Shaping a nanobody against a LytTR family regulator

How does one binder suit a surface where oily side chains lie among charged ones, and where helices adjoin a loop with exposed backbone? That is the problem posed by this site on a LytTR family transcriptional regulator from Flavobacteriaceae.

The target, possibly a single domain of the protein: MLNLKQQKPKLNKICLATSDGFDFIEVNKILYCKAEGSYTEFVINNSEKLLVSKHLKEYENLLLEQDFMRVHNSYLINLKEVKKYVKSDGGYIIMNNGDIVSVTRSKKEDFIKVMSYLTN

The starting nanobody: QVQLQESGGGLVQAGGSLRLSCAASGRTFSLLGMGWFRQAPGKEREFVAAVSRTGGYTYNADSVKGRFTISRDNAKNTVSLQMNSLKPEDTAVYYCAAFFLLHNGRAVLLYWGQGTQVTVSS

A model of the two together, with the target as the first chain:
């Protein structure tokens, strides 16, 4: 593992354009994002989901800088909100809210390795 | 998965320049940071330079600061290392690497190239 000495700036909030207007959401409260066709569903803590009329790819660059990882064509997850990886049944991820997230076969080894180095 | 192939190594006299290139294959090049490492005979592999996914941040080992410049072209899926003012102690096998960069600056090395030899004669 390499430790690059310069820490990147934190992003505290993200602006999401919803049908009701603009929601300003703390990045650390986002558990994961799910692709829903041309929309993106943001799953926020235990009780809130926001549907945004932009593709998941549009948020990927921003959130990858904030310890999010694309583990499936449909899922971009907050690595700090992963509860468990279950090896059985082809392998899947359980998020802190209990939701089950699929991981693409080609991403399983990468995900496991990244999680093994995610500390503190 | 990502496959990495280095090119551009060779023999050069001290004070000279070389440009290394690393071609990446696979669909996720733009999602990973890229870097260069080197290993001289009898020594451990050491970090040389790295660049973030978007190219917005670059990092250099102290031993090469001011002499080596890393850059990437996400449209061409390539990363390059321009090496100027080369010294005999820069002689090594240079490896391209891909990594996932955590926000706290820790880089998780995921993929390695096969290496290209750089030899700097005095």

All structures and outcomes here are computed rather than measured, so they may be mistaken. Residues are numbered sequentially along each chain, not by an antibody scheme. Each step alters the current lead, the best design so far, and is compared with it.

1. What comes of histidine in place of Leu31 in CDR1, with asparagine in place of Gly56 and arginine in place of Tyr57 in CDR2? Leu31 rests against the target's Glu60 and Leu64, Tyr57 meets its Lys8, and Gly56 has no steady partner. The trio is predicted to stabilize the complex and is carried forward. His31 keeps leucine's contacts, hydrogen-bonds to Glu60 and reaches the target's Arg70, while the other two make little contact. Histidine may suit this partly charged patch, but its contribution is not isolated.

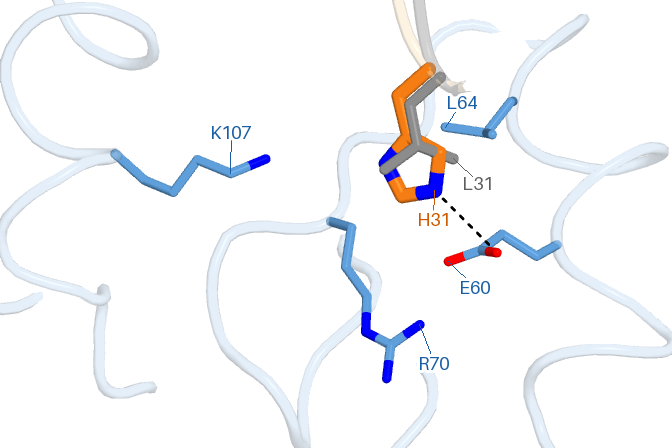
Histidine (orange) in place of Leu31 (gray), with the target's Glu60, Leu64, Arg70 and Lys107 in blue. In every panel, a dashed line is a polar contact in that particular model; the text follows the consensus of the predictions, so the two can differ.

2. How does proline in place of Ala107 fare in CDR3? The alanine touches the target's Leu2 and shares a backbone hydrogen bond with it. This change is predicted to stabilize the complex and joins the current lead. Proline cannot donate that bond, but it lies against both Leu2 and Leu4 of the target. Broader nonpolar contact and a stiffer loop probably outweigh the loss.

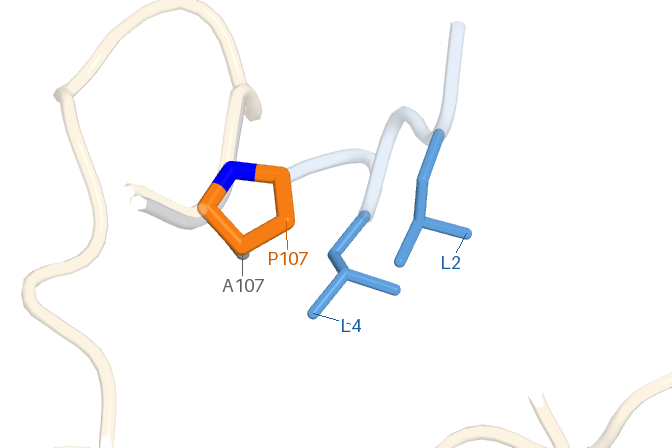
Proline in place of Ala107, beside the target's Leu2 and Leu4.

3. What does asparagine in place of His103 do? This CDR3 histidine touches the target's Lys10 and hydrogen-bonds with its Gln6, Glu65 and Asp67. Predicted stability is about the same, so histidine stays. Asparagine retains the bonds to the Glu65 backbone and to Asp67, suggesting that the other contacts add little.

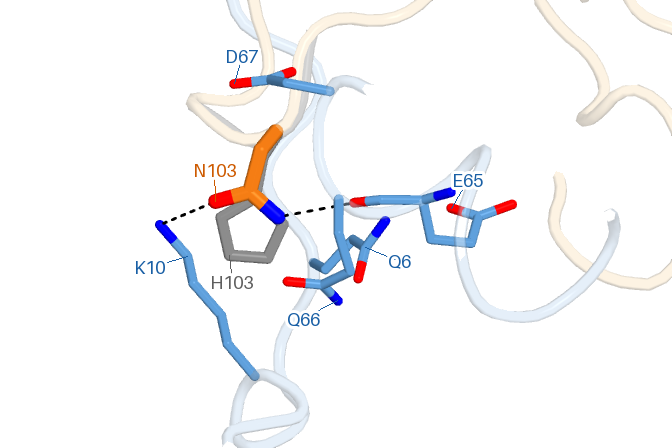
Asparagine in place of His103, near the target's Gln6, Lys10, Glu65 and Asp67.

4. What about threonine in place of Leu101, a CDR3 residue that leans on the target's Leu4? It is predicted to destabilize the complex greatly. Threonine only grazes the target's Leu4 and Lys8, and is probably too short and polar to stand in for leucine.

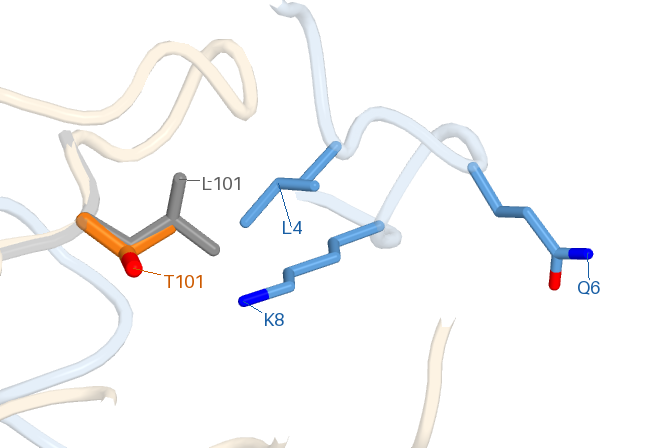
Threonine in place of Leu101, with the target's Leu4, Gln6 and Lys8.

5. How does phenylalanine in place of Leu101 compare at that contact with the target's Leu4? A large destabilization is predicted. The ring reaches Leu4 and the target's Gln6, but the binder's His103 and Asn104 lose their hydrogen bonds to the target's Gln6 and Asn3. The position seems to need leucine's shape as well as its oiliness.

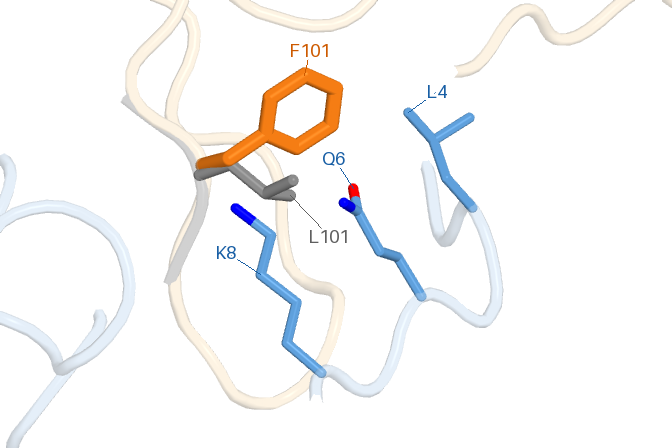
Phenylalanine in place of Leu101, with the target's Leu4, Gln6 and Lys8.

6. What follows from threonine in place of Gly105, whose backbone in CDR3 hydrogen-bonds to that of the target's Leu4? The change is predicted to destabilize the complex sharply. That bond survives and threonine meets the target's Gln6, but the binder's His103 lets go of Gln6, and its Arg53 loses a salt bridge to the target's Glu65. A branched side chain may force the loop to settle differently.

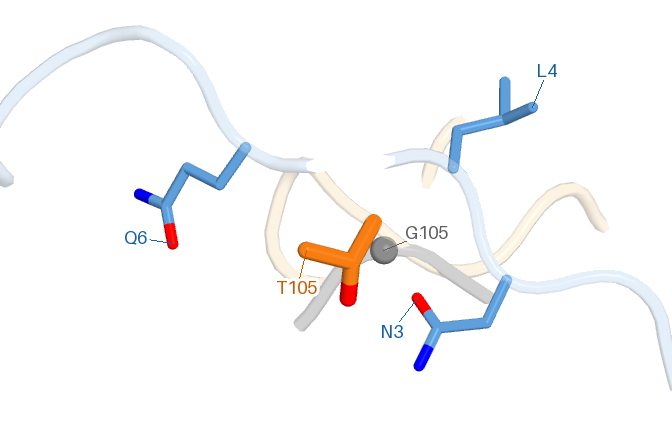
Threonine in place of Gly105, near the target's Asn3, Leu4 and Gln6.

7. What if CDR3 takes isoleucine in place of Phe99, asparagine in place of Arg106 and leucine in place of Val108? Phe99 contacts the target's Leu4, Arg106 its Met1 and Tyr117, and Val108 its Lys113, Val114 and Tyr117. Together the changes are predicted to destabilize the complex severely. Ile99 has no steady partner, Asn106 only brushes Met1, and Leu108 keeps Val114 and Tyr117 but not Lys113. Thinner packing is a likely cause, though no single change can be blamed.

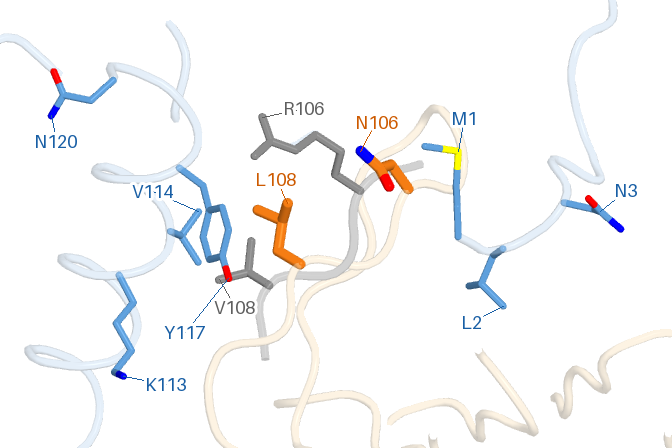
Leucine in place of Val108 and asparagine in place of Arg106, with the target's Met1, Lys113, Val114 and Tyr117.

8. How does CDR3 respond to histidine in place of Leu102, valine in place of Arg106 and aspartate in place of Leu109? Leu102 lies against the target's Tyr117 and Leu118 and bonds through its backbone to the target's Gln6. Arg106 meets the target's Met1 and Tyr117, and Leu109 skims its Lys113. The set is predicted to destabilize the complex greatly. No reliable bound arrangement emerges, so contacts cannot explain why.

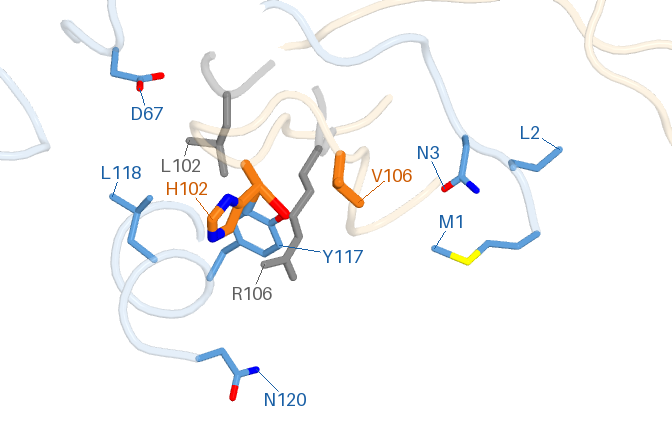
Histidine in place of Leu102 and valine in place of Arg106, with the target's Met1, Tyr117 and Leu118.

9. What is the effect of aspartate in place of Tyr59, which touches the target's Leu4 from CDR2? It is predicted to destabilize the complex. Aspartate turns to the target's Asn3 and hydrogen-bonds to its backbone, while the binder's Gly105 loses its bond to Leu4. The new polar contact apparently cannot replace an aromatic ring against leucine.

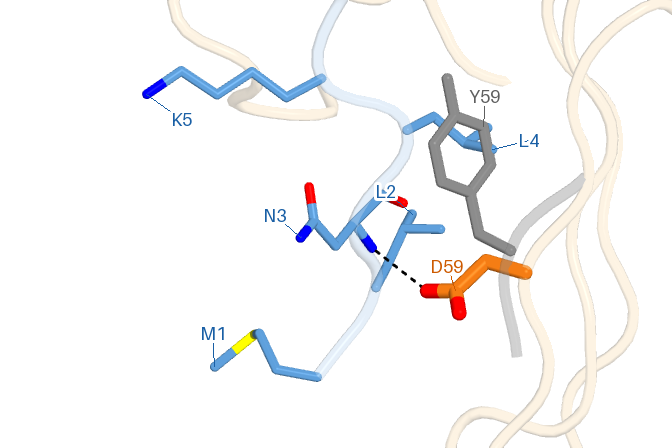
Aspartate in place of Tyr59, beside the target's Leu2, Asn3 and Leu4.

10. What happens with tyrosine in place of His31, serine in place of His103 and arginine in place of Pro107? His31 engages the target's Glu60, Leu64 and Arg70, His103 its Gln6, Lys10, Glu65 and Asp67, and Pro107 its Leu2 and Leu4. The prediction is a strongly destabilized complex. The nanobody shifts: Tyr31 moves to the target's Lys107 and Asp110, Ser103 holds only Asp67, and Arg107 finds no lasting partner. Lost packing around Leu2 and Leu4 may be responsible, but the changes cannot be separated.

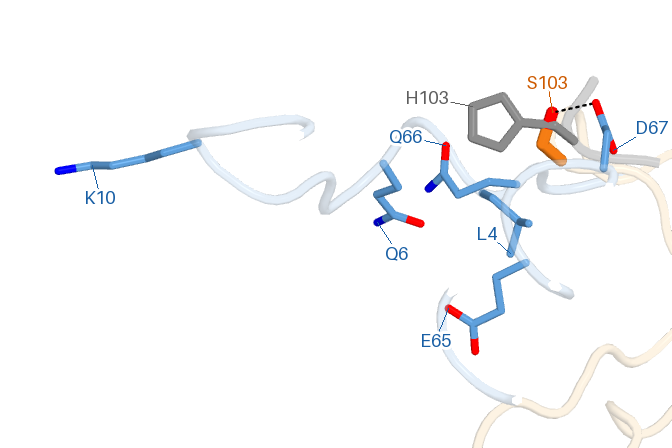
Serine in place of His103, near the target's Gln6, Lys10, Glu65 and Asp67.

11. How does glycine in place of Tyr59 fare beside the target's Leu4, which the ring touches? Destabilization of the complex is predicted. Glycine makes only faint contact with the target's Asn3 and Leu4. Since it adds no charge, the missing ring is the likeliest cost it shares with aspartate.

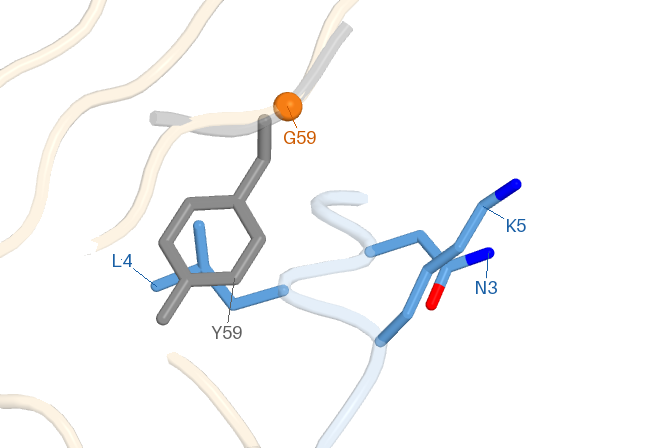
Glycine in place of Tyr59, with the target's Asn3, Leu4 and Lys5.

12. What results from serine in place of Phe99, another neighbor of the target's Leu4? This step is predicted to destabilize the complex markedly. Serine makes no steady contact, and the binder's Arg53 parts from the target's Asn61. A small polar group probably leaves a gap where the ring covers Leu4.

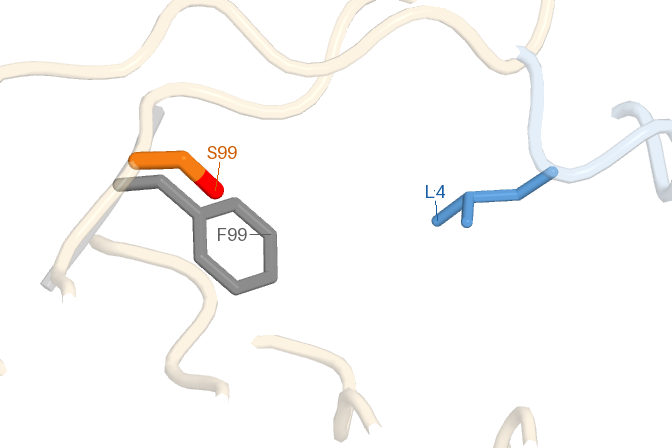
Serine in place of Phe99, with the target's Leu4.

13. And serine in place of Tyr111, at the end of CDR3? The tyrosine touches and hydrogen-bonds to the target's Asp110. The complex is predicted to be about as stable as before, and the current lead stands. Serine has no lasting contact, so the bond to Asp110 seems dispensable, perhaps because water replaces it.

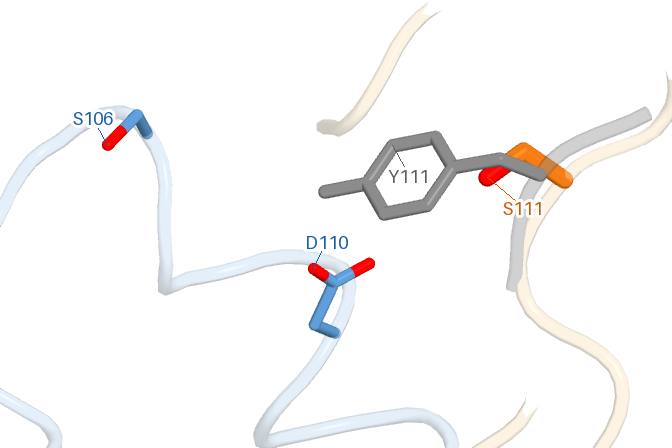
Serine in place of Tyr111, with the target's Ser106 and Asp110.

14. What does lysine in place of His31 bring? Histidine hydrogen-bonds to the target's Glu60 and touches its Leu64 and Arg70. Predicted stability is essentially unchanged, and histidine is kept. Lysine still meets Leu64 and forms a salt bridge with Glu60, but repulsion from nearby Arg70 may cancel any gain.

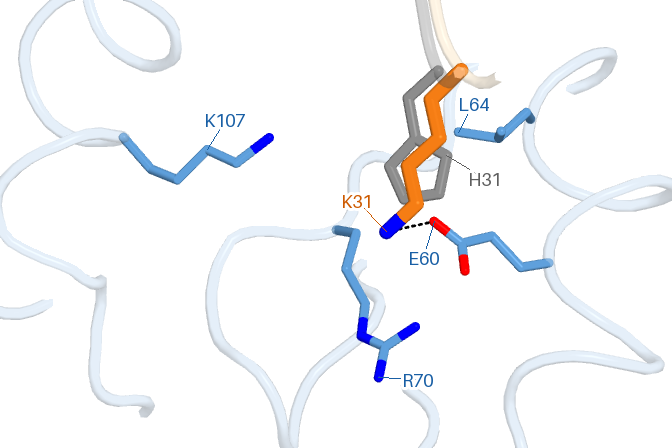
Lysine in place of His31, near the target's Glu60, Leu64 and Arg70.

15. What comes of aspartate in place of Asn104, whose backbone in CDR3 hydrogen-bonds to the target's Asn3? The change is predicted to stabilize the complex and enters the current lead. The bond persists, and the binder's distant Gln1 now touches the target's Ser106, which hardly explains the result. Attraction to the target's lysine-rich N-terminal stretch is possible, though no salt bridge appears.

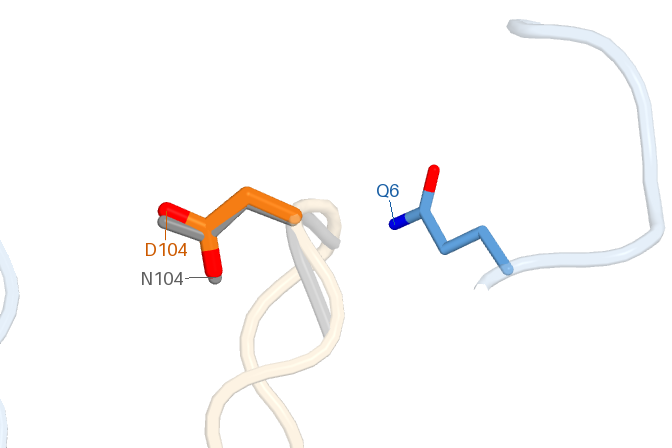
Aspartate in place of Asn104, with the target's Gln6.

16. What does alanine in place of Pro107 do now? Proline sits against the target's Leu2 and Leu4. The reversal is predicted to destabilize the complex. Alanine regains the backbone bond to Leu2 but loses Leu4, as does the binder's Leu101. As in step 2, proline's packing and rigidity seem worth more than that bond.

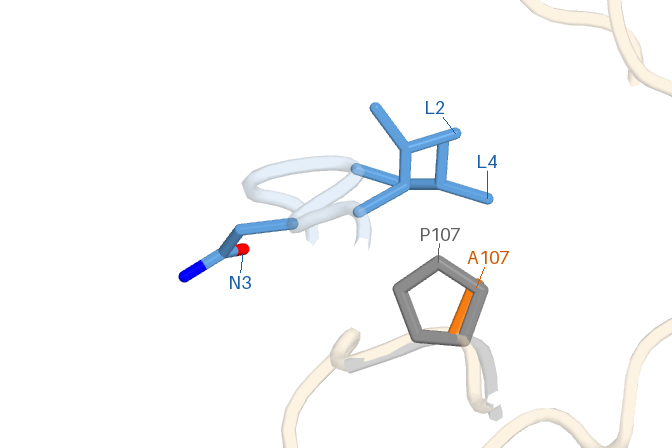
Alanine in place of Pro107, beside the target's Leu2, Asn3 and Leu4.

17. What about isoleucine in place of Gly105, the backbone partner of the target's Leu4? A severe destabilization is predicted. The variant has no dependable bound structure from which to read contacts. Taken with threonine, the result suggests that this turn needs glycine's small size or backbone freedom.

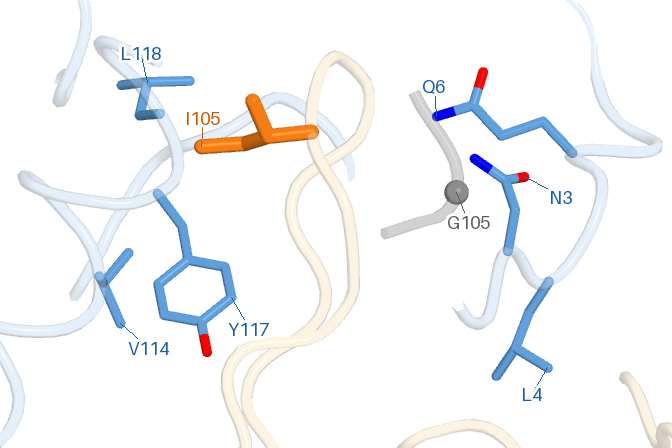
Isoleucine in place of Gly105, laid onto the earlier design's pose, with the target's Asn3, Leu4, Gln6 and Tyr117.

18. How does leucine in place of Phe99 fare where the ring meets the target's Leu4? It is predicted to destabilize the complex greatly. Leucine, like serine and isoleucine here, makes no steady contact. Being nonpolar is apparently not enough without the ring's reach and breadth.

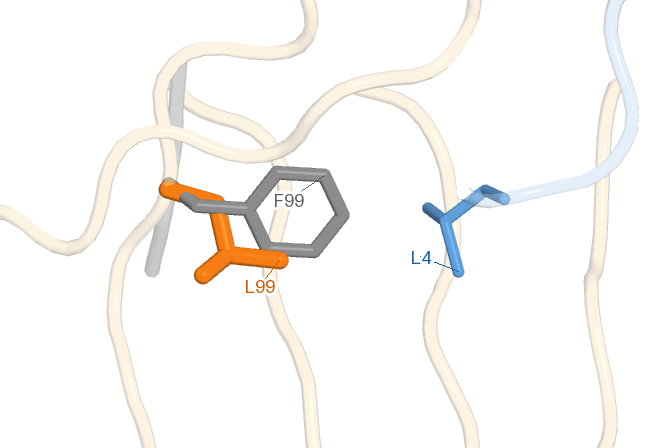
Leucine in place of Phe99, with the target's Leu4.

The best design overall comes from step 15 and is predicted to form a far more stable complex than the starting nanobody. It carries histidine in place of Leu31, asparagine in place of Gly56, arginine in place of Tyr57, aspartate in place of Asn104 and proline in place of Ala107.

Its sequence: QVQLQESGGGLVQAGGSLRLSCAASGRTFSHLGMGWFRQAPGKEREFVAAVSRTGNRTYNADSVKGRFTISRDNAKNTVSLQMNSLKPEDTAVYYCAAFFLLHDGRPVLLYWGQGTQVTVSS

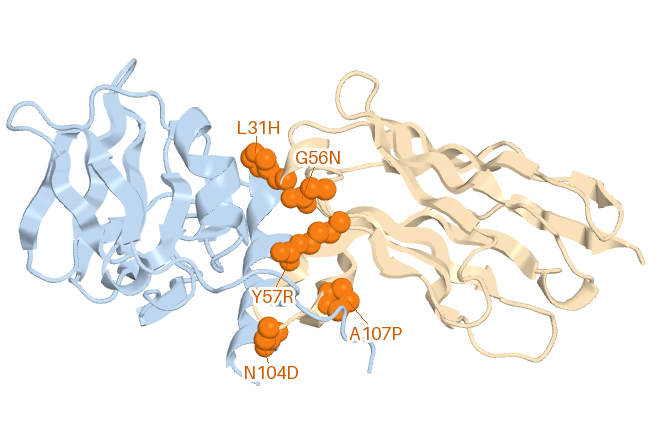
The whole final complex, with the target pale blue, the binder pale orange and the side chains that differ from the start as orange spheres.

What, then, does this target want from a binder? The predictions favor a closely fitted nonpolar cradle for its Leu2 and Leu4. On the binder, that means aromatic rings at 59 and 99, leucine at 101 and proline at 107, alongside framework Phe37 and Phe47. They also favor glycine at 105, paired with the target's backbone, and aspartate at 104.

In the modelled complex, the binder's Phe100, Leu102 and Val108 cover a second oily patch around the target's Val114, Tyr117 and Leu118, and its Arg53 pairs with the target's Glu65, though no step changes any of these alone. The polar positions that are varied singly look more forgiving: histidine or lysine serves at 31, histidine or asparagine at 103, and tyrosine or serine at 111.

The predictions disfavor branched side chains at 105, loss of the ring at 59 or 99, and either a small polar or a bulky aromatic residue at 101. Around the target's Leu4, a new hydrogen bond is not expected to repay the loss of well-fitted packing.